# Minibinder design against a YopX domain protein

The target was a YopX protein domain-containing protein from Bacillota.

Target sequence: MNYKDLENIEYVYLEKIYEIQDNYLRLTFDRCKIEKDIDQINNDDELCTYGSFEVDYTLPLIQIDFDWYIGYSVLNECFTVRDNYEKFIGKTFRIYTKSRYLDFIKAGTIASVDYPGPFKHYGIVCLNHIIDVVSANEPIIKEIQRQNNNI

Starting binder sequence: SKRKKMKKFWFNFNVDPDEIKDLKELIELMEKAAEEIKDPLAKRALENYIEFAKKVYEAGEKGKEIQRKILERFKHDGGTLYLWVDEDDN

A model of the two together, with the target as the first chain:
Amino acid sequence: MNYKDLENIEYVYLEKIYEIQDNYLRLTFDRCKIEKDIDQINNDDELCTYGSFEVDYTLPLIQIDFDWYIGYSVLNECFTVRDNYEKFIGKTFRIYTKSRYLDFIKAGTIASVDYPGPFKHYGIVCLNHIIDVVSANEPIIKEIQRQNNNI
Amino acid sequence: SKRKKMKKFWFNFNVDPDEIKDLKELIELMEKAAEEIKDPLAKRALENYIEFAKKVYEAGEKGKEIQRKILERFKHDGGTLYLWVDEDDN
């Protein structure tokens, strides 16, 4: 499984983010389903339909490892801008070709195609957090089976 | 076990988002929709955002860039808002 295989996944919550060891970043994600509010199911005249994002416990956790990153950032989702400046493929699990975070890495660090080598911006637009990782290494993707399915 | 402190709602407005011309119109739309929402958490999520939007609108010229970003996001998201609320906030 590679990062591009995640490109059609839409709704996730960031479950955990931590370093296994220095410069080794691990992220885990809960996949979600969309729940429409039951009070609106039979009312076509509503000015607004609404619902919530619920974790789908029938799906495995997604684990992503960046074993040596150049840099990363975590933003509270509610502060982000959505406009046409950035260019990417994917939905929630994105690869950017143009981004504000790439601009920061190129201007604010010594990272380049010469050292450590060609790198990519992996963006993960979660429901709760916006995560940006710049790395020359392809991430390692695993599906983690939920061991206890009491829920 | 996971702690579920915040809940995220989506609100899809039954309008053409390109027809909302300014923040005042968006606030009016949200206020009308909030009157119809029966789920108290969803209603609170939308009302909190309305309060924020009103403060931006009342800031006049100082709020103009934020107003533009709010409208641009609403259009970009197809007339949908994604809003948080604290489940335990009283």
């Amino acid at each position: 499984m590679n990062y591009k295989d995640l490109e059609n996944i839409e709704y996730v919550y960031l479950e955990k983010i931590y370093e296994i060891q220095d410069n080794y970043l691990r992220l885990t994600f809960d996949r979600c389903k969309i729940e429409k509010d039951i009070d609106q199911i039979n009312n076509d005249d509503e000015l607004c339909t609404y619902g919530s994002f619920e974790v789908d416990y029938t799906l495995p956790l997604i684990q992503i490892d960046f074993d040596w990153y150049i840099g990363y950032s975590v933003l509270n989702e509610c502060f982000t801008v959505r406009d046409n400046y950035e260019k990417f493929i994917g939905k929630t699990f994105r690869i950017y070709t143009k981004s504000r975070y790439l601009d920061f890495i190129k201007a604010g660090t010594i990272a380049s195609v010469d050292y450590p080598g060609p790198f990519k911006h992996y963006g993960i637009v979660c429901l709760n957090h916006i995560i940006d990782v710049v790395s020359a290494n392809e991430p390692i993707i695993k599906e983690i089976q939920r061991q206890n399915n009491n829920i | 076990s996971k702690r579920k402190k915040m809940k995220k709602f989506w609100f899809n407005f039954n309008v053409d988002p390109d027809e909302i011309k300014d923040l005042k119109e968006l606030i009016e739309l949200m206020e009308k929709a909030a009157e119809e929402i029966k789920d108290p958490l969803a209603k609170r999520a939308l009302e909190n955002y309305i309060e924020f939007a009103k403060k931006v609108y009342e800031a006049g010229e100082k709020g103009k860039e934020i107003q533009r970003k709010i409208l641009e996001r609403f259009k970009h998201d197809g007339g949908t808002l994604y809003l948080w609320v604290d489940e335990d906030d009283n």

All structures and changes in binding described here were predicted by computer, and none was measured in an experiment.

Round 1. Replacing binder phenylalanine 9 with proline gave a far poorer predicted binder than the starting design. Phe9 had rested against target Ser52, between binder residues whose backbones hydrogen-bonded to a target strand. With Pro9, the binder could not be placed reliably on the target. Proline lacks a backbone NH and fits strands badly, so it probably disrupted this pairing. The starting design remained the running best.

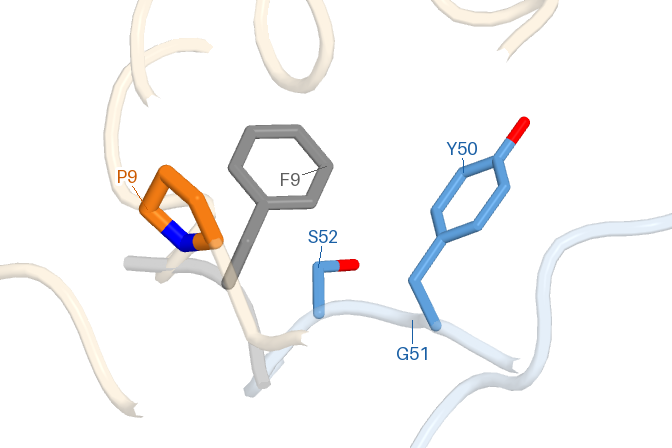
Phenylalanine 9 (gray) to proline (orange), with the variant overlaid on the earlier pose and target Tyr50, Gly51 and Ser52 in blue. Throughout, dashed lines are the polar contacts of just the one model drawn; a bond that most other predictions lack is treated as absent in the text.

Round 2. Changing binder phenylalanine 11 to arginine and leucine 29 to tryptophan was disfavored by the calculation. Arg11 lay against target Cys48 and Tyr50 as Phe11 had, while Trp29, in the first helix, only grazed target Leu47. A charge on that largely nonpolar patch or extra bulk in the helix could have been responsible, and both replacements were dropped.

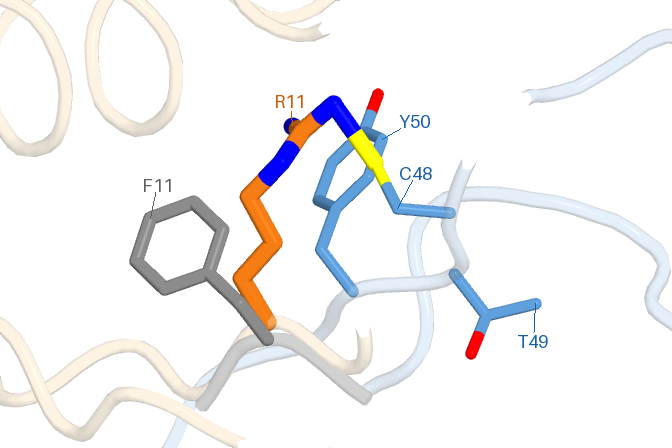
Phenylalanine 11 to arginine, beside target Cys48, Thr49 and Tyr50.

Round 3. The replacement of binder aspartate 18 with glutamate left predicted binding about the same. This loop position kept its negative charge and had no lasting contact with the target in either form. Asp18 stayed.

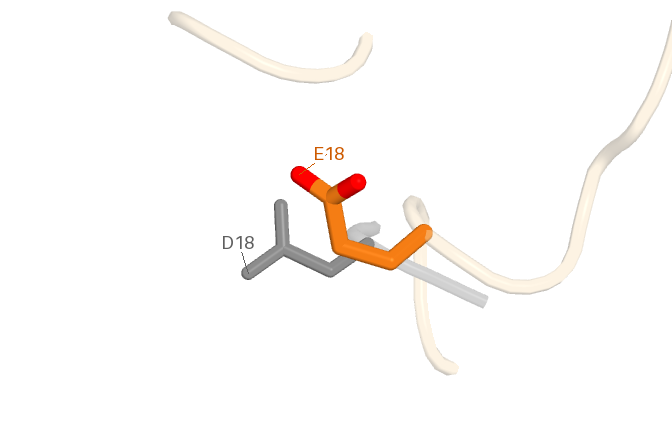
Aspartate 18 to glutamate, with no target residue near enough to show.

Round 4. With binder glutamate 36 changed to phenylalanine and aspartate 39 to glutamate, the design was about as likely to bind, by the model. Phe36 removed a negative charge near target Glu46 but gave up contact with target Leu47. Glu39 avoided the close approach to target Asp37 and kept the packing and backbone hydrogen bond with target Tyr50. Binder Lys32 and Lys38 newly met target Leu47 and Asp39, respectively. These shifts brought no net gain, and the pair was not kept.

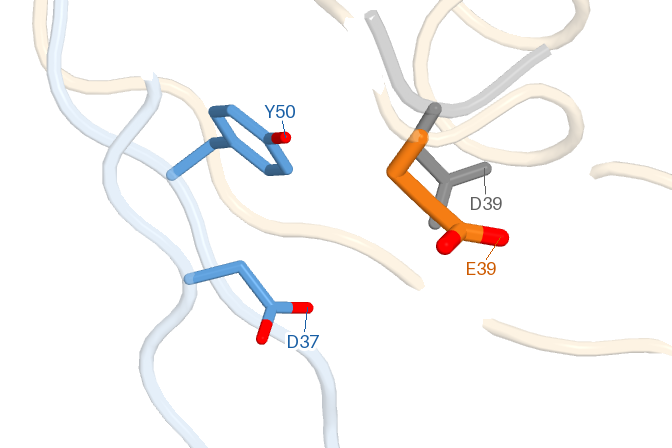
Aspartate 39 to glutamate, near target Asp37 and Tyr50.

Round 5. Binder lysine 2 to arginine, together with aspartate 39 to glutamate, was computed to be neutral. Neither residue at position 2 engaged the target consistently. Glu39 again held target Tyr50 without crowding target Asp37, which suggested that the original like-charge approach cost little. The running best was unchanged.

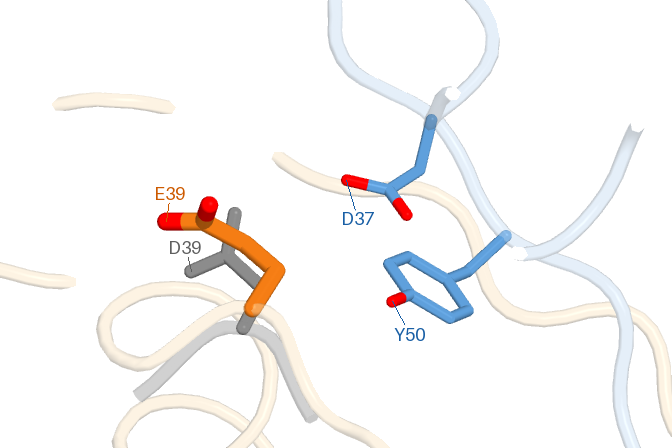
Aspartate 39 to glutamate in this variant, with target Asp37 and Tyr50.

Round 6. Changing binder asparagine 12 to tyrosine and glutamate 36 to phenylalanine made little difference to expected binding. Position 12 bonded to target Thr49 through the backbone, which tyrosine could do as well as asparagine. Phe36 left target Glu46 and Leu47 and merely brushed target Asn43, while binder Trp10 lost touch with target Ser52. Neither replacement was adopted.

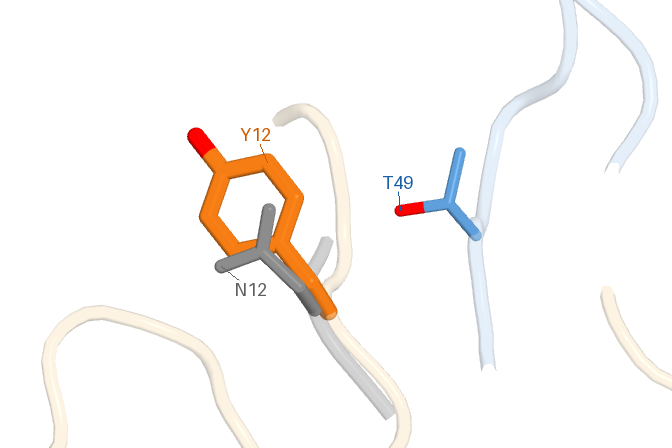
Asparagine 12 to tyrosine, opposite target Thr49.

Round 7. A design with phenylalanine 13 changed to threonine and aspartate 39 to alanine was expected to be a weaker binder. Phe13 had packed against target Cys48, whereas the smaller Thr13 only skimmed it and target Leu47. Neighboring binder Asn14 lost its backbone pairing and packing with that leucine. Ala39 still touched target Tyr50, but without the hydrogen bond. The end of the binder strand may have loosened, although either replacement could have contributed. Both were discarded.

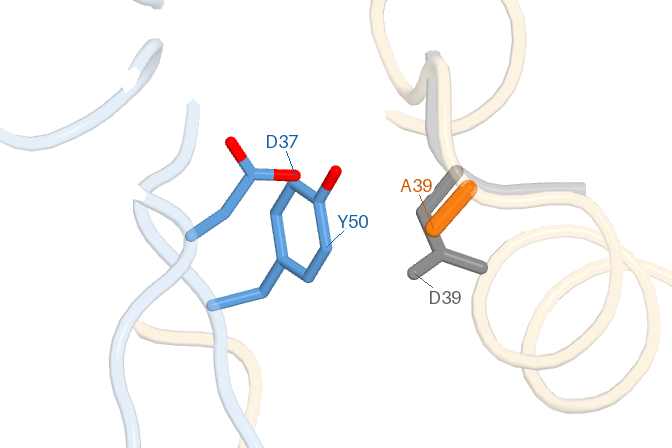
Aspartate 39 to alanine, next to target Asp37 and Tyr50.

Round 8. Binder alanine 42 to tyrosine was favored by the calculation. From the second helix, Ala42 had reached only target Tyr50, but the larger ring also covered target Asp37 and Gly51. Binder Trp10 gained a hydrogen bond to the backbone of target Glu35, and binder Lys7 settled against target Ser52 and Glu54. The broader packing apparently outweighed the loss of binder Asp39's hold on target Tyr50. This design became the running best.

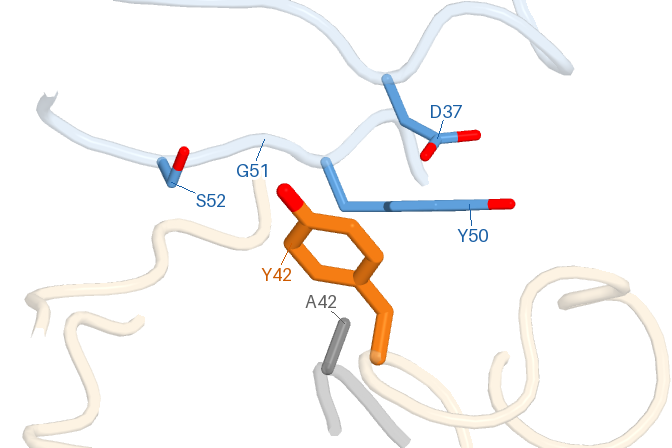
Alanine 42 to tyrosine, among target Asp37, Tyr50, Gly51 and Ser52.

Round 9. Changing binder isoleucine 37 to methionine gave a predicted binder on a par with the new running best. Either hydrophobic side chain could lie against target Tyr50 from this loop, and an added contact between binder Lys32 and target Leu47 brought no evident benefit. Ile37 was retained.

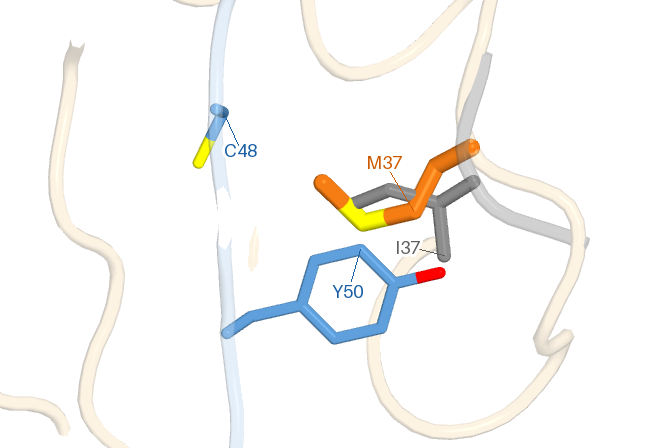
Isoleucine 37 to methionine, beside target Cys48 and Tyr50.

Round 10. Binder lysine 5 to tyrosine and asparagine 14 to alanine together left the prediction essentially unchanged. Tyr5, like Lys5, found no settled contact with the target. Ala14 preserved the backbone pairing and packing with target Leu47, so those contacts did not appear to need the asparagine amide. The pair was not carried forward.

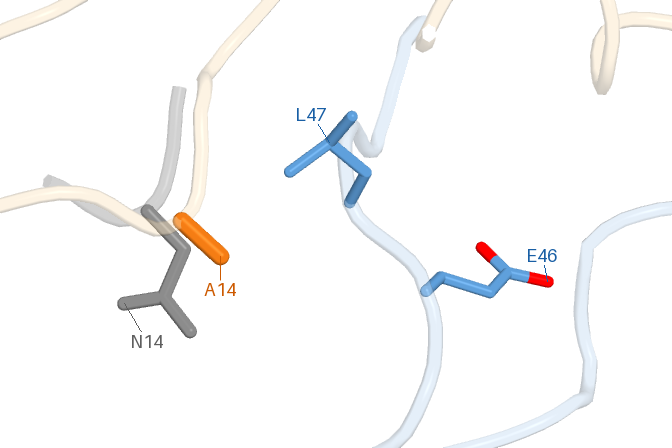
Asparagine 14 to alanine, near target Glu46 and Leu47.

Round 11. Binder lysine 5 to tyrosine and asparagine 12 to histidine together produced a better predicted binder. Where Lys5 had made no steady contact, Tyr5 now lay against target Tyr13, Glu15, Asp30 and Val55 and hydrogen-bonded to that aspartate. A ring with a hydroxyl suited this mixed nonpolar and acidic patch. His12 simply kept the backbone bond to target Thr49. Elsewhere, binder Lys7 lost packing with target Glu54, and binder Glu72 approached the like-charged target Asp83. The tyrosine offered a plausible explanation, but it had not engaged in round 10, and neither replacement was tested alone. Both joined Tyr42 in the running best.

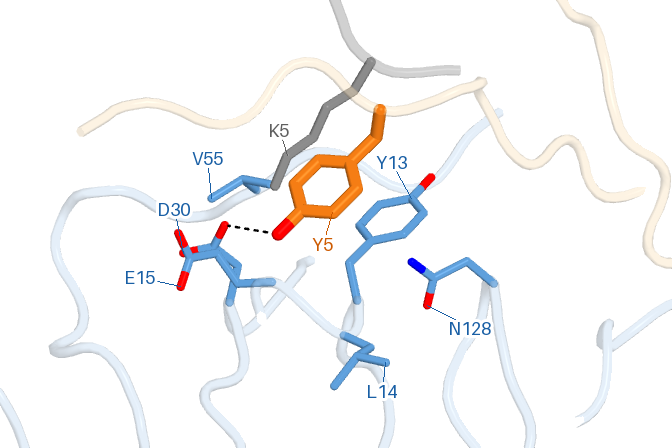
Lysine 5 to tyrosine, with target Tyr13, Leu14, Glu15, Asp30, Val55 and Asn128.

Round 12. Changing binder phenylalanine 13 to histidine made the design far less likely to bind, by the model. His13 still touched target Cys48, but binder Ala33 lost target Leu47, and binder Tyr5 lost packing with target Glu15 and Asp30. New contacts, including a hydrogen bond from binder Glu36 to the backbone of target Leu47, did not compensate. The site may need a larger, less polar ring, though the contacts did not fully explain so large a drop. Phe13 stayed.

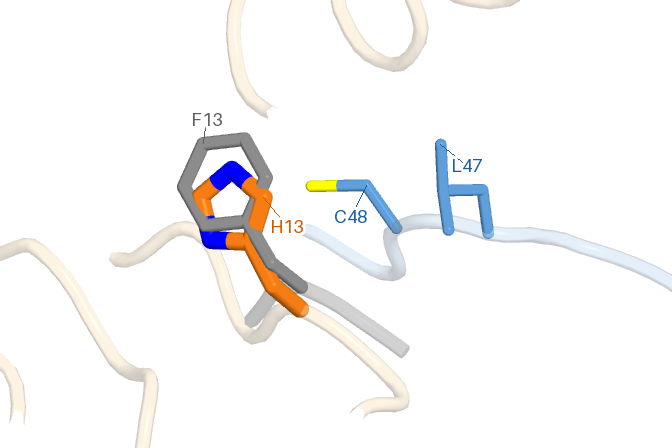
Phenylalanine 13 to histidine, beside target Leu47 and Cys48.

Round 13. Binder leucine 29 to glutamate, combined with tyrosine 82 to methionine, was computed to be strongly unfavorable. In the running best Leu29 touched target Leu47, a contact that Glu29 failed to hold and binder Ala33 also lost. Met82, in the second strand, still met target Phe53. Binder Tyr5 parted from target Glu15, and binder Arg73 lost its hydrogen bond to target Thr80. A charge probably suited the leucine patch poorly, but the loss of the ring at position 82 could also have mattered. Neither replacement was kept.

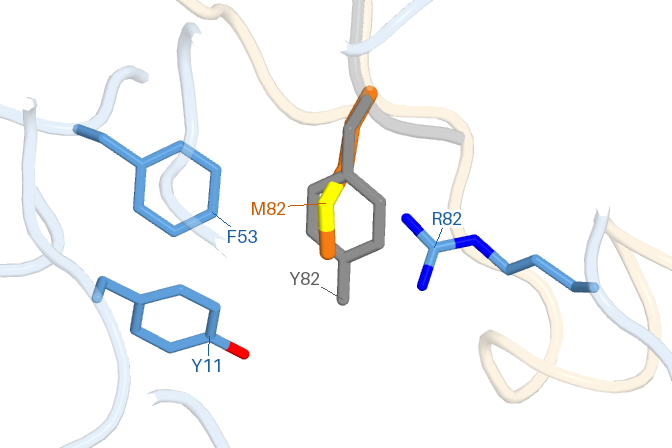
Tyrosine 82 to methionine, with target Tyr11, Phe53 and Arg82.

Round 14. Changing binder tyrosine 5 back to lysine and tryptophan 10 to phenylalanine yielded a poorer predicted binder. Lys5 gave up the whole patch around target Asp30. Phe10 kept the backbone pairing with target Gly51 and much of the packing, but it no longer reached target Glu35 or Thr49, and it had no ring NH to offer the Glu35 backbone. The binder's third helix also lost contacts with target Thr80 and Asp83. The cost could not be divided between the replacements, and the running best stood.

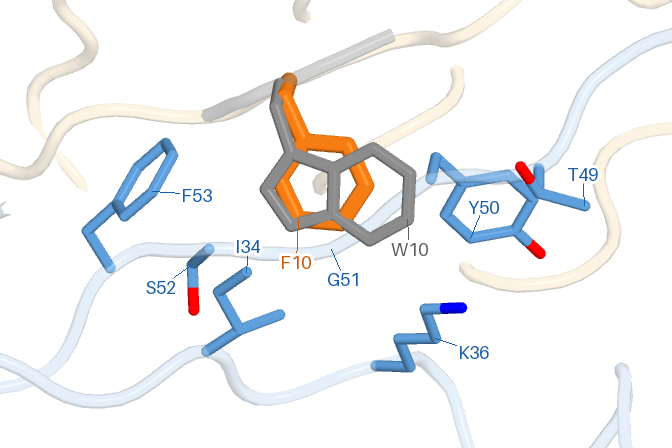
Tryptophan 10 to phenylalanine, among target Ile34, Lys36 and Thr49 through Phe53.

Round 15. Binder arginine 3 to aspartate with phenylalanine 11 to tyrosine was neither favored nor disfavored by the calculation. Asp3 lost the arginine's packing against target Glu15 and the hydrogen bond to its backbone, while Tyr11 kept an aromatic ring on target Cys48 and Tyr50. Unless opposing effects cancelled, the Arg3 contacts contributed little and the added hydroxyl was tolerated. The pair was set aside.

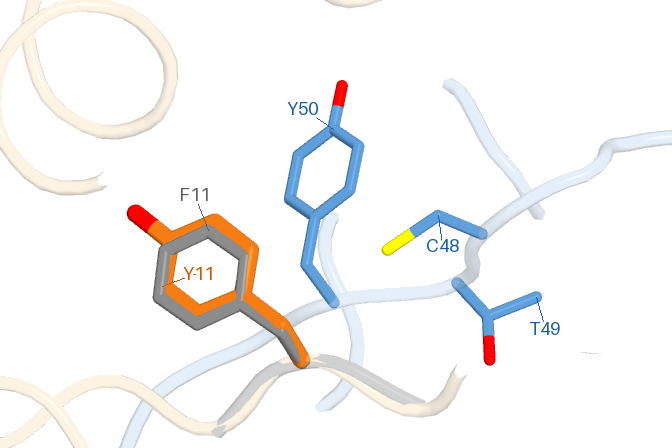
Phenylalanine 11 to tyrosine, alongside target Cys48, Thr49 and Tyr50.

Round 16. With arginine 3 changed to phenylalanine and tryptophan 10 to leucine, the design was expected to be a weaker binder. Phe3 let go of target Glu15. Leu10 kept the backbone bond to target Gly51, but its packing shrank to target Ile34 and Phe53, and the hydrogen bond to target Glu35 disappeared. Binder Tyr42 also left target Asp37. Since losing the Arg3 contacts had seemed harmless in round 15, the smaller side chain at position 10 was the likelier cause, though it was not isolated. Both replacements were dropped.

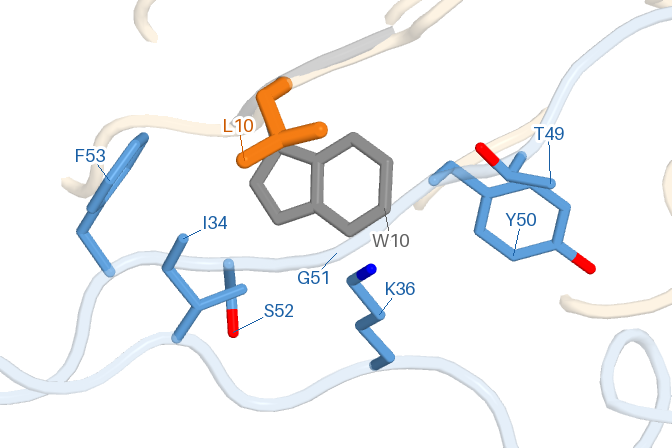
Tryptophan 10 to leucine, with target Ile34, Lys36 and Thr49 through Phe53.

Round 17. Binder lysine 8 to arginine left computed binding much as it was. Arg8 preserved the salt bridge to target Glu77, the backbone pairing with target Phe53 and the hydrogen bond to the backbone of target Leu127, and it added packing against target Tyr13. Either long, positive side chain seemed to serve, and Lys8 remained.

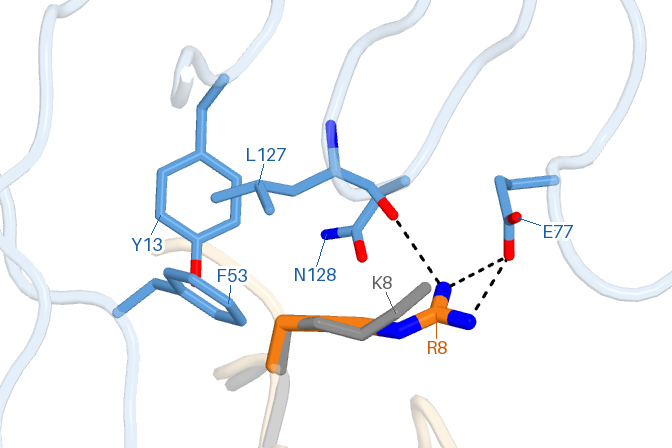
Lysine 8 to arginine, among target Tyr13, Phe53, Glu77, Leu127 and Asn128.

Round 18. Changing binder arginine 3 to glutamine and phenylalanine 13 to glutamate was heavily disfavored by the calculation. Arg3 had touched target Glu15 and Phe13 target Cys48, but the variant gave no trustworthy complex from which to read new contacts. Glu13 was the more probable cause, since every design with a polar residue there had fared worse, whereas an earlier change at position 3 had been tolerated. The pair was rejected.

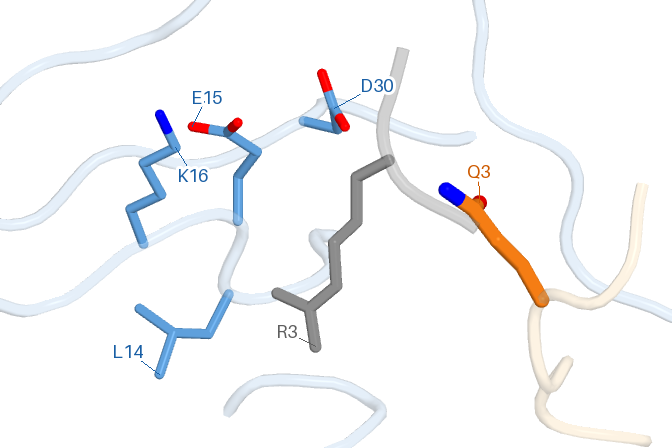
Arginine 3 to glutamine, with the variant overlaid on the earlier pose near target Leu14, Glu15, Lys16 and Asp30.

The best design overall came from round 11 and carried lysine 5 to tyrosine, asparagine 12 to histidine and alanine 42 to tyrosine. It was a far better predicted binder than the start, and its interface was modelled with confidence.

Final binder sequence: SKRKYMKKFWFHFNVDPDEIKDLKELIELMEKAAEEIKDPLYKRALENYIEFAKKVYEAGEKGKEIQRKILERFKHDGGTLYLWVDEDDN

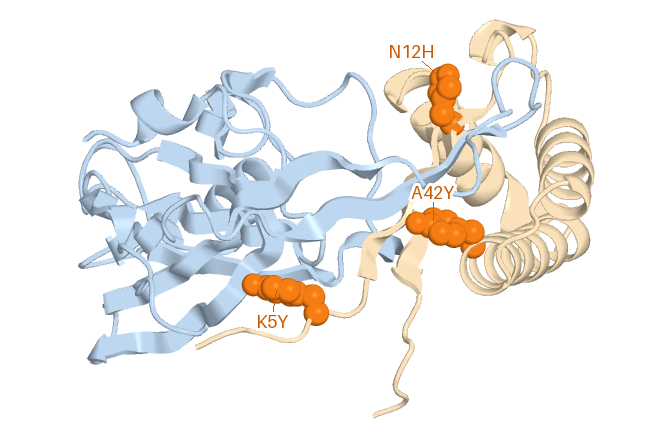
The whole final complex, with the target in pale blue, the binder in pale orange and the side chains that differ from the start as orange spheres.

The predictions favored a binder whose residues 8 to 14 paired, backbone to backbone, with the target from Phe53 to Leu47. Along that stretch they favored tryptophan at position 10, for its broad packing and its hydrogen bond to target Glu35, and phenylalanine at position 13 against target Cys48. Position 11 accepted phenylalanine or tyrosine, and position 8 accepted lysine or arginine facing target Glu77. Positions 12 and 14 kept their backbone bonds with each side chain tried.

Around the strand, the calculation favored tyrosine at binder position 42, over target Asp37, Tyr50 and Gly51, and tyrosine at position 5, near target Asp30, when accompanied by His12. The binder's third helix supplied salt bridges from Arg73 to target Glu77 and from Asp77 to target Arg82, though their worth was never tested. Easing like-charge contacts at binder positions 36 and 39 brought no predicted gain. The predictions argued against proline at position 9 and polar residues at position 13. On the less certain evidence of paired replacements, they also argued against shrinking Trp10, placing a charge at position 11, or replacing Leu29 or Tyr82.